The target is a PqqD family protein from Bacillaceae. The site is a largely helical surface where nonpolar side chains lie among acidic and polar ones, with loops alongside.

Target sequence: MSREICVIQNVQLTELHNEAILFSIDSGVYYSLDEIGLDIWSLISNSRDSIRIKEIEDYLLITYQISEHDKETISADVKDFIYSLESKGLVKIT

The binder is an antibody Fv, numbered sequentially along each chain.

Starting design: VH: QVQLQESGPGLVKPSQTLSLTCTVSAYSITHIYFDNWIRQHPGKGLEWIGYITLIHKTGYNPSLKSRVTISRDTSKNQFSLKLSSVTAADTAVYYCARLDFGEFIDSWGQGTTLTVSS VL: DIQMTQSPSSLSASVGDRVTITCRASQNDDLYFAWYQQKPGKVPKPLIYSDDDLYSGVPSRFSGSGSGTDFTLTISSLQPEDVATYFCHQINGFLFTFGAGTKLELK

This is the structural model for those sequences.
Amino acid sequence: MSREICVIQNVQLTELHNEAILFSIDSGVYYSLDEIGLDIWSLISNSRDSIRIKEIEDYLLITYQISEHDKETISADVKDFIYSLESKGLVKIT
Amino acid sequence: QVQLQESGPGLVKPSQTLSLTCTVSAYSITHIYFDNWIRQHPGKGLEWIGYITLIHKTGYNPSLKSRVTISRDTSKNQFSLKLSSVTAADTAVYYCARLDFGEFIDSWGQGTTLTVSS
Amino acid sequence: DIQMTQSPSSLSASVGDRVTITCRASQNDDLYFAWYQQKPGKVPKPLIYSDDDLYSGVPSRFSGSGSGTDFTLTISSLQPEDVATYFCHQINGFLFTFGAGTKLELK
């Protein structure tokens, strides 16, 4: 069972020095992203059609050199973040 | 499958900056990949230089990190290596290669020979 | 310090011999492991991934085994076309790492 994620239209990204801001045109709300949040958003938005949650998890494990001890915690955090993006109307999960 | 081709000078003088470009053609079936530079000194094994990802994150071999910059030009389907302050010890065959999320590198360029000579 | 120790560094063997090449990682193998073959004058190509899965088109005389930090490549009956340098490869948390290589020649 692989959940696929793609971005919703009318969301703009602005990058400042040390942070990133998502703006939802439809809701008029701004959301601040930390470094990992920006990476997750960038992976989803740069995907050809959609991307799987597992692919995002594996990318982060390799890129941030996360230990086996921390894998389960990171996976849960990634899922929580992605579901929060969906609840805000920023991504669609299928 | 994905095809990669290196381009750059064959000869560079000591203290100059080496600049190589890899052009990627054909469609990758994976969504996540690490584009790598790898070199092979004459008669020696393979040395990983670094990678760049689709979102421009980089990772470098610690022994080279102070001299290496890898960058991506998405509009041209290219990624590049700059290695500063070269010496004769940098003489090698340079490969670009894509690591698919199958945990192995199955797409290699043909390699380009760089000679550092005064 | 993360290291891949590959042995032997060179090996001479006769056609039909069983050949064994080993790699030892200095750190627990939480990530992926592969074997590459580089024939003289050619680019490296994969032989085995995920420690024992043969890449498409690789002859069945090649096999991989191992666990934890110790991995082995075996050629059950050496053929003349197997003259090459063999490399192990691992992503191990902090580095993309190759072994130093094993140069295999006919006796």

None of these binders has been made or assayed, so every structure and binding effect here is computed. The starting design is the first working design, and each step is compared with the working design of the moment.

## Step 1: Two isoleucines

What happens with heavy-chain Leu54Ile and light-chain Phe96Ile?

Prediction: The pair is predicted to weaken binding and is dropped. Leu54, in CDR-H2, has no stable target contact beforehand, and Phe96, in CDR-L3, only grazes target Ile62. The variant cannot be placed reliably on the target, and such sparse contacts do not explain why.

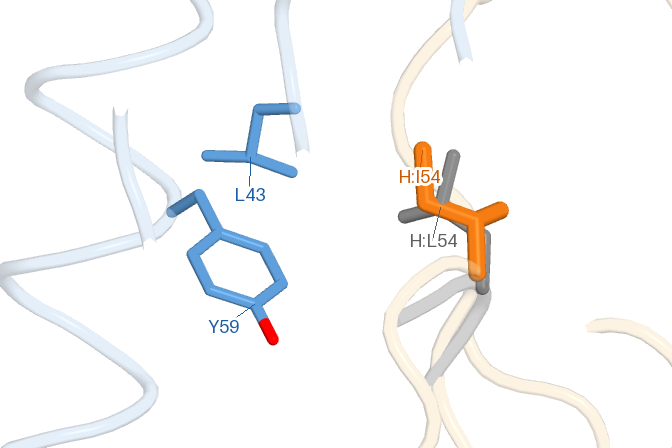
Heavy-chain Leu54Ile with target Leu43 and Tyr59; close-ups show old side chains in gray, new ones in orange and target residues in blue. The close-ups each come from a single predicted structure, whose polar contacts are dashed; the text follows the consensus of the predictions, so the two can differ.

## Step 2: Glycine in CDR-H2

How does heavy-chain Ile55Gly fare?

Prediction: Binding is predicted to weaken sharply, so Ile55 stays. It rests against target Asp39, Ser42, Leu43 and Tyr59, whereas the glycine variant has no dependable pose. Removing the side chain probably leaves this patch uncovered and loosens the loop.

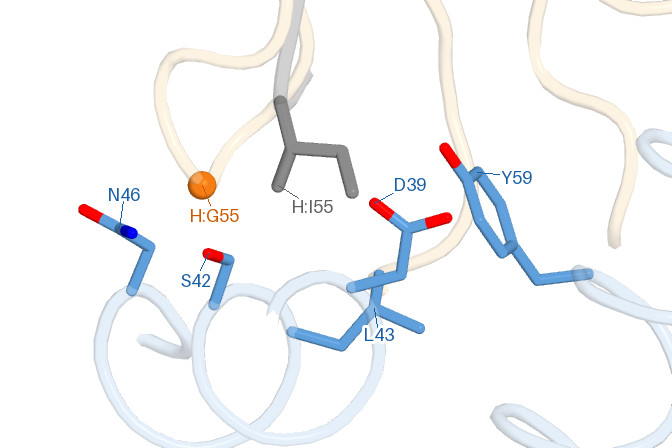
Heavy-chain Ile55Gly with target Asp39, Ser42, Leu43, Asn46 and Tyr59.

## Step 3: Longer charged side chains

What follows from heavy-chain Thr53Arg with light-chain Asp30Glu?

Prediction: A large loss of binding is predicted, and neither is kept. Thr53 lies against target Tyr59 and hydrogen-bonds to it, a close fit that arginine may be too long for. Asp30 sits near the like-charged target Glu68, and glutamate keeps that charge. The variant's placement is uncertain, and either mutation could be responsible.

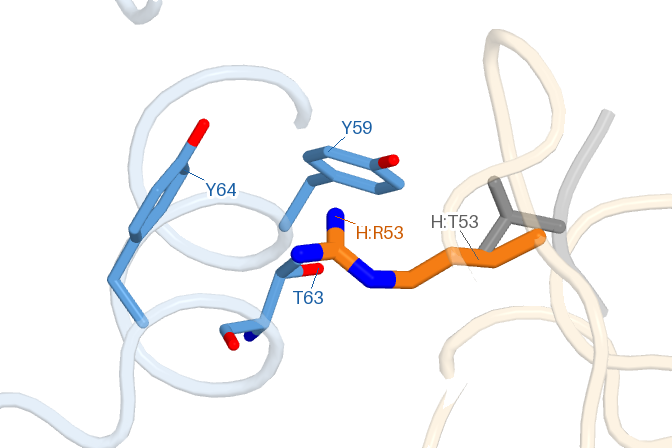
Heavy-chain Thr53Arg, overlaid on the earlier pose, with target Tyr59, Thr63 and Tyr64.

## Step 4: Two tyrosines

What if heavy-chain His31Tyr and Lys57Tyr come together?

Prediction: They are predicted to weaken binding greatly and are discarded. His31 hydrogen-bonds to the backbone of target Ser50, and Lys57 forms salt bridges with target Glu35 and Asp39. No trustworthy pose emerges for the variant. Losing the positive charge is a plausible cause, though the two effects cannot be separated.

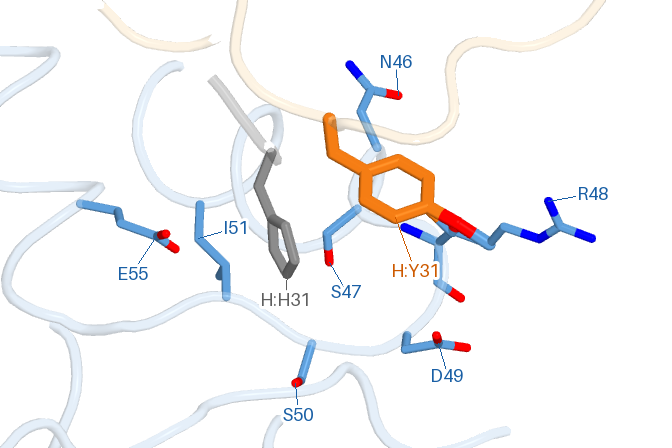
Heavy-chain His31Tyr with target Asn46 through Ile51 and Glu55.

## Step 5: Two phenylalanines

What do heavy-chain Phe34Tyr and light-chain Phe94Gly do?

Prediction: Together they are predicted to strengthen binding greatly, and both enter the working design. Tyr34, in CDR-H1, keeps the ring contact with target Ile62 and adds a hydrogen bond to target Thr63. Gly94 only brushes target Gln65, where Phe94 had packing and a backbone hydrogen bond. Heavy-chain His31 also gains a hydrogen bond to target Glu55. The new hydroxyl may help, as may the reduced bulk in CDR-L3, but neither is tried alone.

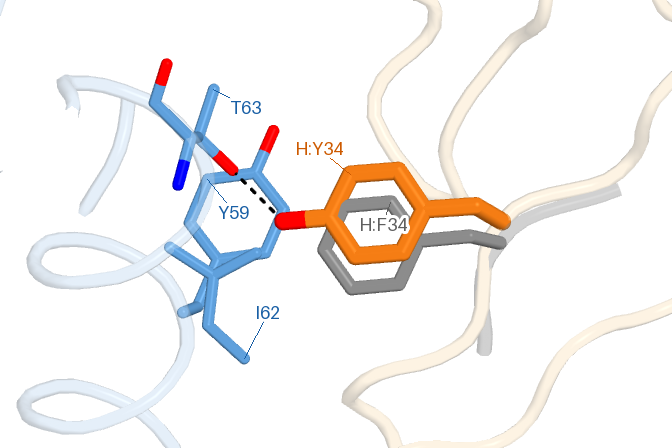
Heavy-chain Phe34Tyr with target Tyr59, Ile62 and Thr63.

## Step 6: Asparagine and leucine

How do heavy-chain Tyr34Asn and Ile55Leu compare?

Prediction: Predicted binding is about the same, and the working design stands. Leu55 covers the same target residues as isoleucine. Asn34 loses the bond to target Thr63 and hardly reaches target Ile62. Heavy-chain Tyr51, however, now packs against Ile62 and hydrogen-bonds to its backbone, while heavy-chain Leu54 meets target Tyr59. These gains may offset the losses, which include CDR-H1 contacts with target Arg48 and Ile51.

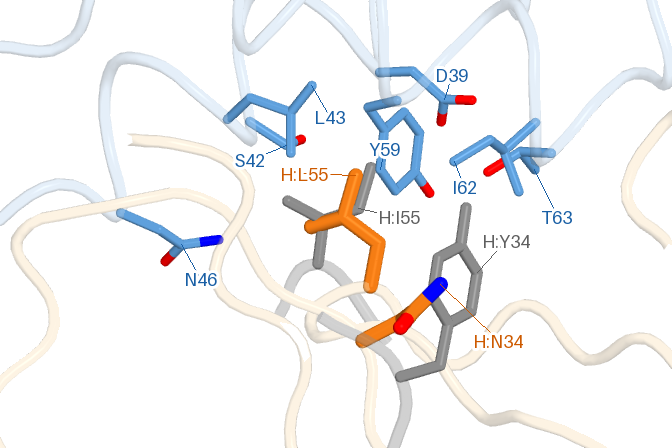
Heavy-chain Ile55Leu and Tyr34Asn with target residues including Leu43, Tyr59, Ile62 and Thr63.

## Step 7: Valine in CDR-H3

What is the effect of heavy-chain Phe101Val?

Prediction: This mutation is predicted to strengthen binding and is carried forward. Phe101 leans on target Ile62, while Val101 lies against target Asp58. Heavy-chain Ile32 gains a backbone hydrogen bond to target Glu55, although heavy-chain His31 loses contact with target Ile51. The smaller side chain may let the neighbouring loop settle better.

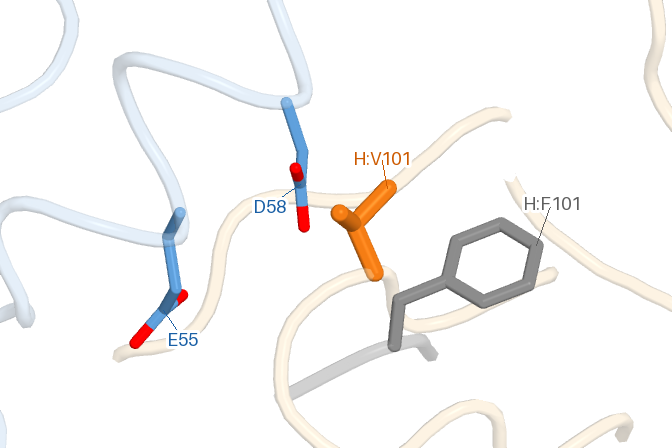
Heavy-chain Phe101Val, with the old binder overlaid on the new pose, beside target Glu55 and Asp58.

## Step 8: Shorter nonpolar side chains

What comes of heavy-chain Ile32Val with light-chain Ile91Ala?

Prediction: Weaker binding is predicted, so both isoleucines remain. Ile32 contacts target Leu43, Ile51, Glu55, Ile56 and Tyr59; valine reaches only Glu55 and Tyr59 and lacks the backbone bond. Ala91 gives up Ile91's contact with target Ile62, and heavy-chain Thr53 loses its bond to Tyr59. New contacts from heavy-chain His31 apparently fail to compensate.

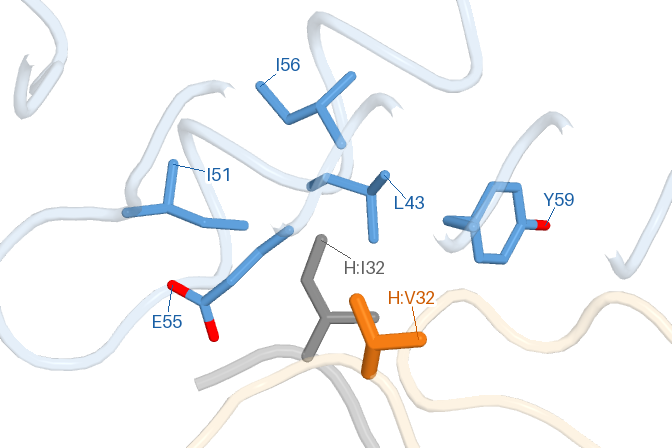
Heavy-chain Ile32Val with target Leu43, Ile51, Glu55, Ile56 and Tyr59.

## Step 9: Asparagine in CDR-L3

What does light-chain Gly93Asn do?

Prediction: It is predicted to leave binding essentially unchanged and is not adopted. Both residues merely skim target Gln65, so the added amide seems to find no partner.

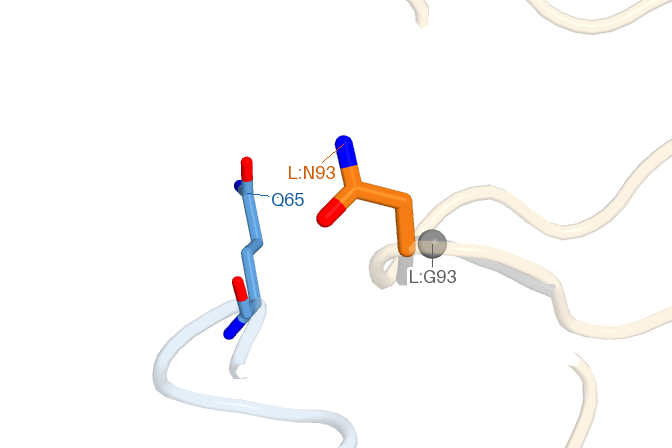
Light-chain Gly93Asn with target Gln65.

## Step 10: Leucine and phenylalanine

How about heavy-chain Ile55Leu with light-chain Tyr32Phe?

Prediction: Little difference in binding is predicted, and neither is retained. Leucine again preserves the packing at position 55, while neither light-chain ring holds a target contact. Heavy-chain Lys57 gains a hydrogen bond to target Tyr64, perhaps balancing the contacts that heavy-chain His31 and Ile32 lose with target Glu55.

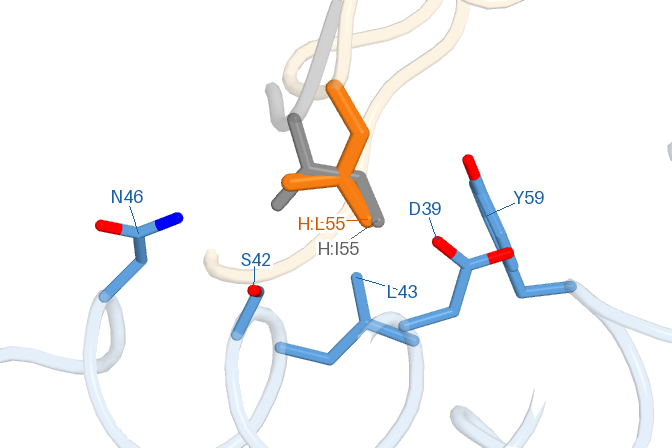
Heavy-chain Ile55Leu with target Asp39, Ser42, Leu43, Asn46 and Tyr59.

## Step 11: Glutamine and leucine

Where do heavy-chain Ser28Gln and light-chain Phe96Leu lead?

Prediction: They are predicted to weaken binding markedly and are set aside. Gln28, like serine, scarcely meets target Arg48. Phe96 by now packs against target Ile62, a contact leucine does not hold. Heavy-chain Ile32 and Val101 lose contacts too. The missing ring is the likelier cause, but it is not isolated.

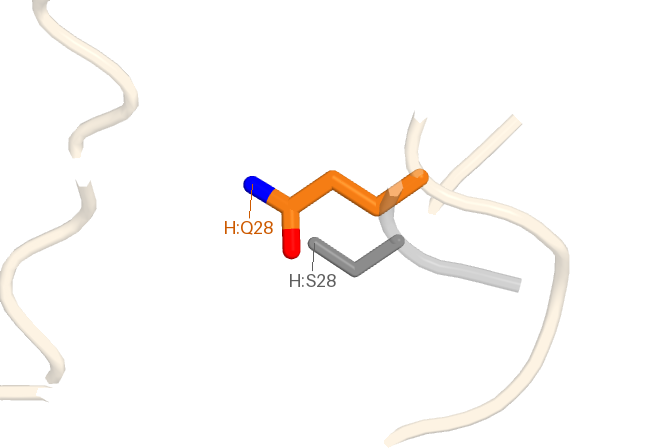
Heavy-chain Ser28Gln, with the old binder overlaid on the new pose and no target residue near enough to draw.

## Step 12: Glycine in CDR-H1

What happens with heavy-chain Ser28Gly?

Prediction: Binding is predicted to hold steady, and Ser28 stays. Only a glancing contact with target Arg48 disappears, suggesting that serine contributes little here.

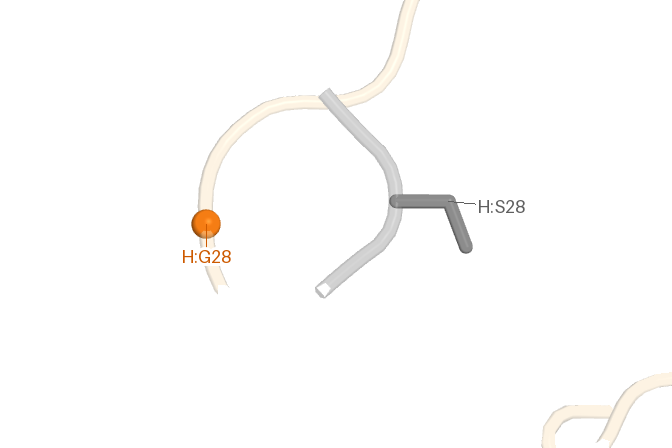
Heavy-chain Ser28Gly, with the old binder overlaid on the new pose and no target residue within drawing range.

## Step 13: Lysine in CDR-H1

How does heavy-chain Ile32Lys fare?

Prediction: Much weaker binding is predicted, and the mutation is dropped. Lysine forms a salt bridge with target Glu55 but gives up isoleucine's packing and backbone bond. Heavy-chain Gly102 also loses its backbone hydrogen bond to target Arg52. A charge pair seems a poor trade for filling a mostly nonpolar hollow.

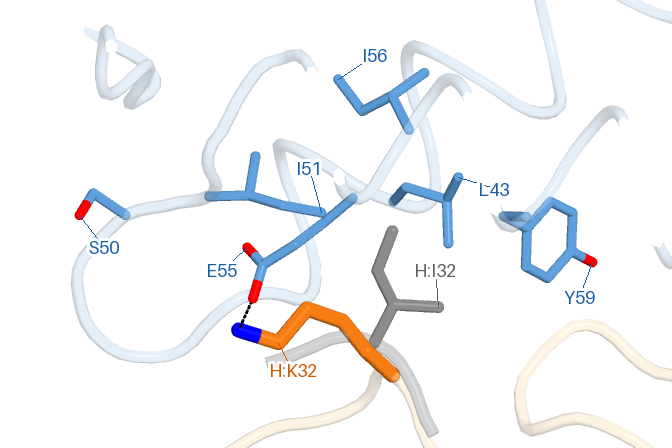
Heavy-chain Ile32Lys with target Leu43, Ser50, Ile51, Glu55, Ile56 and Tyr59.

## Step 14: Two leucines

What results from light-chain Ile91Leu and Gly94Leu?

Prediction: The pair is predicted to weaken binding severely, so neither is kept. Ile91 rests on target Ile62, and Gly94 grazes target Ile62 and Gln65, yet neither leucine makes a lasting contact. Heavy-chain His31 shifts from target Glu55 toward the Ser47 to Ile51 loop, and heavy-chain Ile32 loses its bond to Glu55. Altered CDR-L3 shape may displace the whole binder.

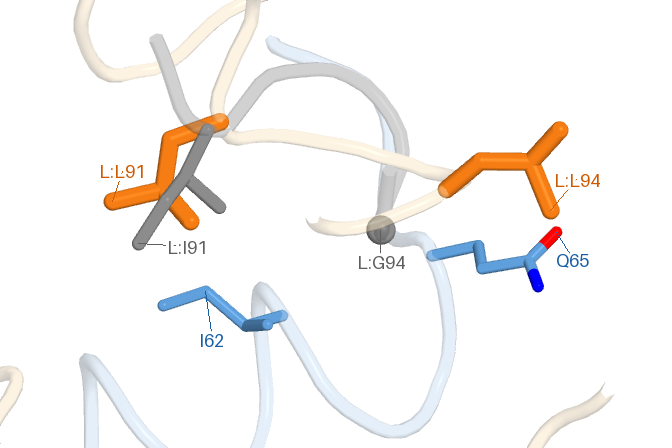
Light-chain Gly94Leu and Ile91Leu with target Ile62 and Gln65.

## Step 15: Leucine in CDR-H1

What does heavy-chain Ile32Leu do?

Prediction: Binding is predicted to weaken, and Ile32 is retained. Leucine contacts target Asp58 and Tyr59 but misses Leu43, Ile51, Glu55 and Ile56. Heavy-chain Tyr34 also loses its hold on target Tyr59. Since the two isomers are equal in size, the position of the branch probably matters.

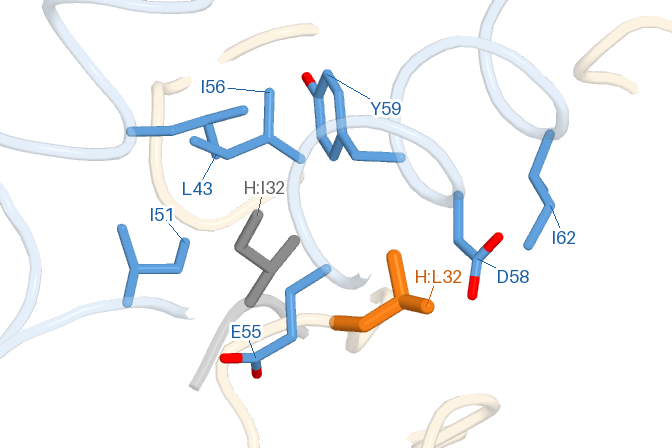
Heavy-chain Ile32Leu with target Leu43, Ile51, Glu55, Ile56, Asp58, Tyr59 and Ile62.

## Step 16: Valine in CDR-L3

What follows from light-chain Ile91Val?

Prediction: It is predicted to weaken binding and is not taken up. Valine still contacts target Ile62, but the backbone hydrogen bonds from heavy-chain Ile32 to target Glu55 and from heavy-chain Gly102 to target Arg52 vanish. The local contact does not explain this; the shorter side chain may alter how the binder sits.

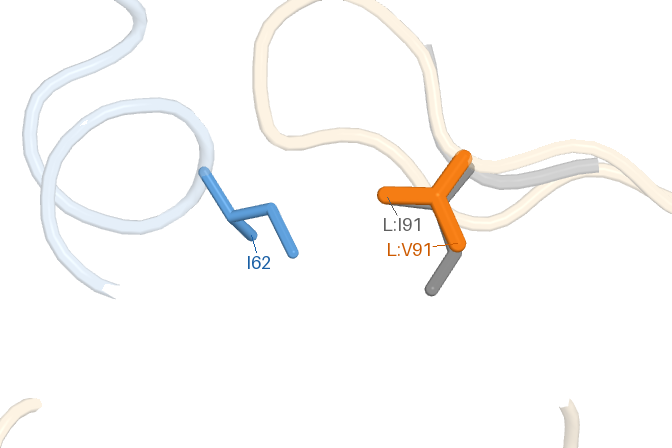
Light-chain Ile91Val with target Ile62.

## What the target wants

The best design comes from step 7 and carries heavy-chain Phe34Tyr and Phe101Val with light-chain Phe94Gly. It is predicted to bind far more strongly than the start, and its interface is modelled with confidence.

Final design: VH: QVQLQESGPGLVKPSQTLSLTCTVSAYSITHIYYDNWIRQHPGKGLEWIGYITLIHKTGYNPSLKSRVTISRDTSKNQFSLKLSSVTAADTAVYYCARLDVGEFIDSWGQGTTLTVSS VL: DIQMTQSPSSLSASVGDRVTITCRASQNDDLYFAWYQQKPGKVPKPLIYSDDDLYSGVPSRFSGSGSGTDFTLTISSLQPEDVATYFCHQINGGLFTFGAGTKLELK

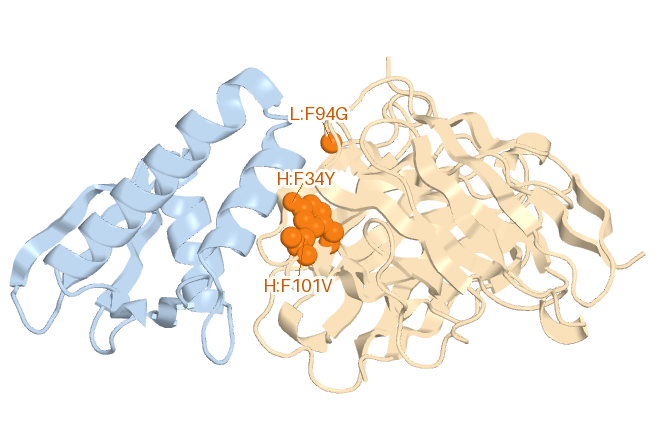
The final complex, with the target pale blue, the binder pale orange and side chains that differ from the start as orange spheres.

The predictions favor close nonpolar packing around target Leu43, Ile51, Ile56 and Tyr59. Heavy-chain position 32 prefers isoleucine, while heavy-chain 55 accepts isoleucine or leucine. Around target Ile62, they favor light-chain Ile91 and, less certainly, Phe96. Heavy-chain 101 does better with valine than phenylalanine.

Heavy-chain His31, Thr53 and Lys57 supply polar partners for target Glu55, Tyr59 and the Glu35 and Asp39 pair, respectively, though none is mutated alone. Heavy-chain Tyr34 and light-chain Gly94 are favored as a pair, but the tyrosine's bond to target Thr63 appears replaceable.

The predictions argue against glycine at heavy-chain 55, lysine or leucine at heavy-chain 32, and shortening light-chain Ile91. Paired mutations also cast doubt on arginine at heavy-chain 53, an uncharged heavy-chain 57 and bulk at light-chain 94.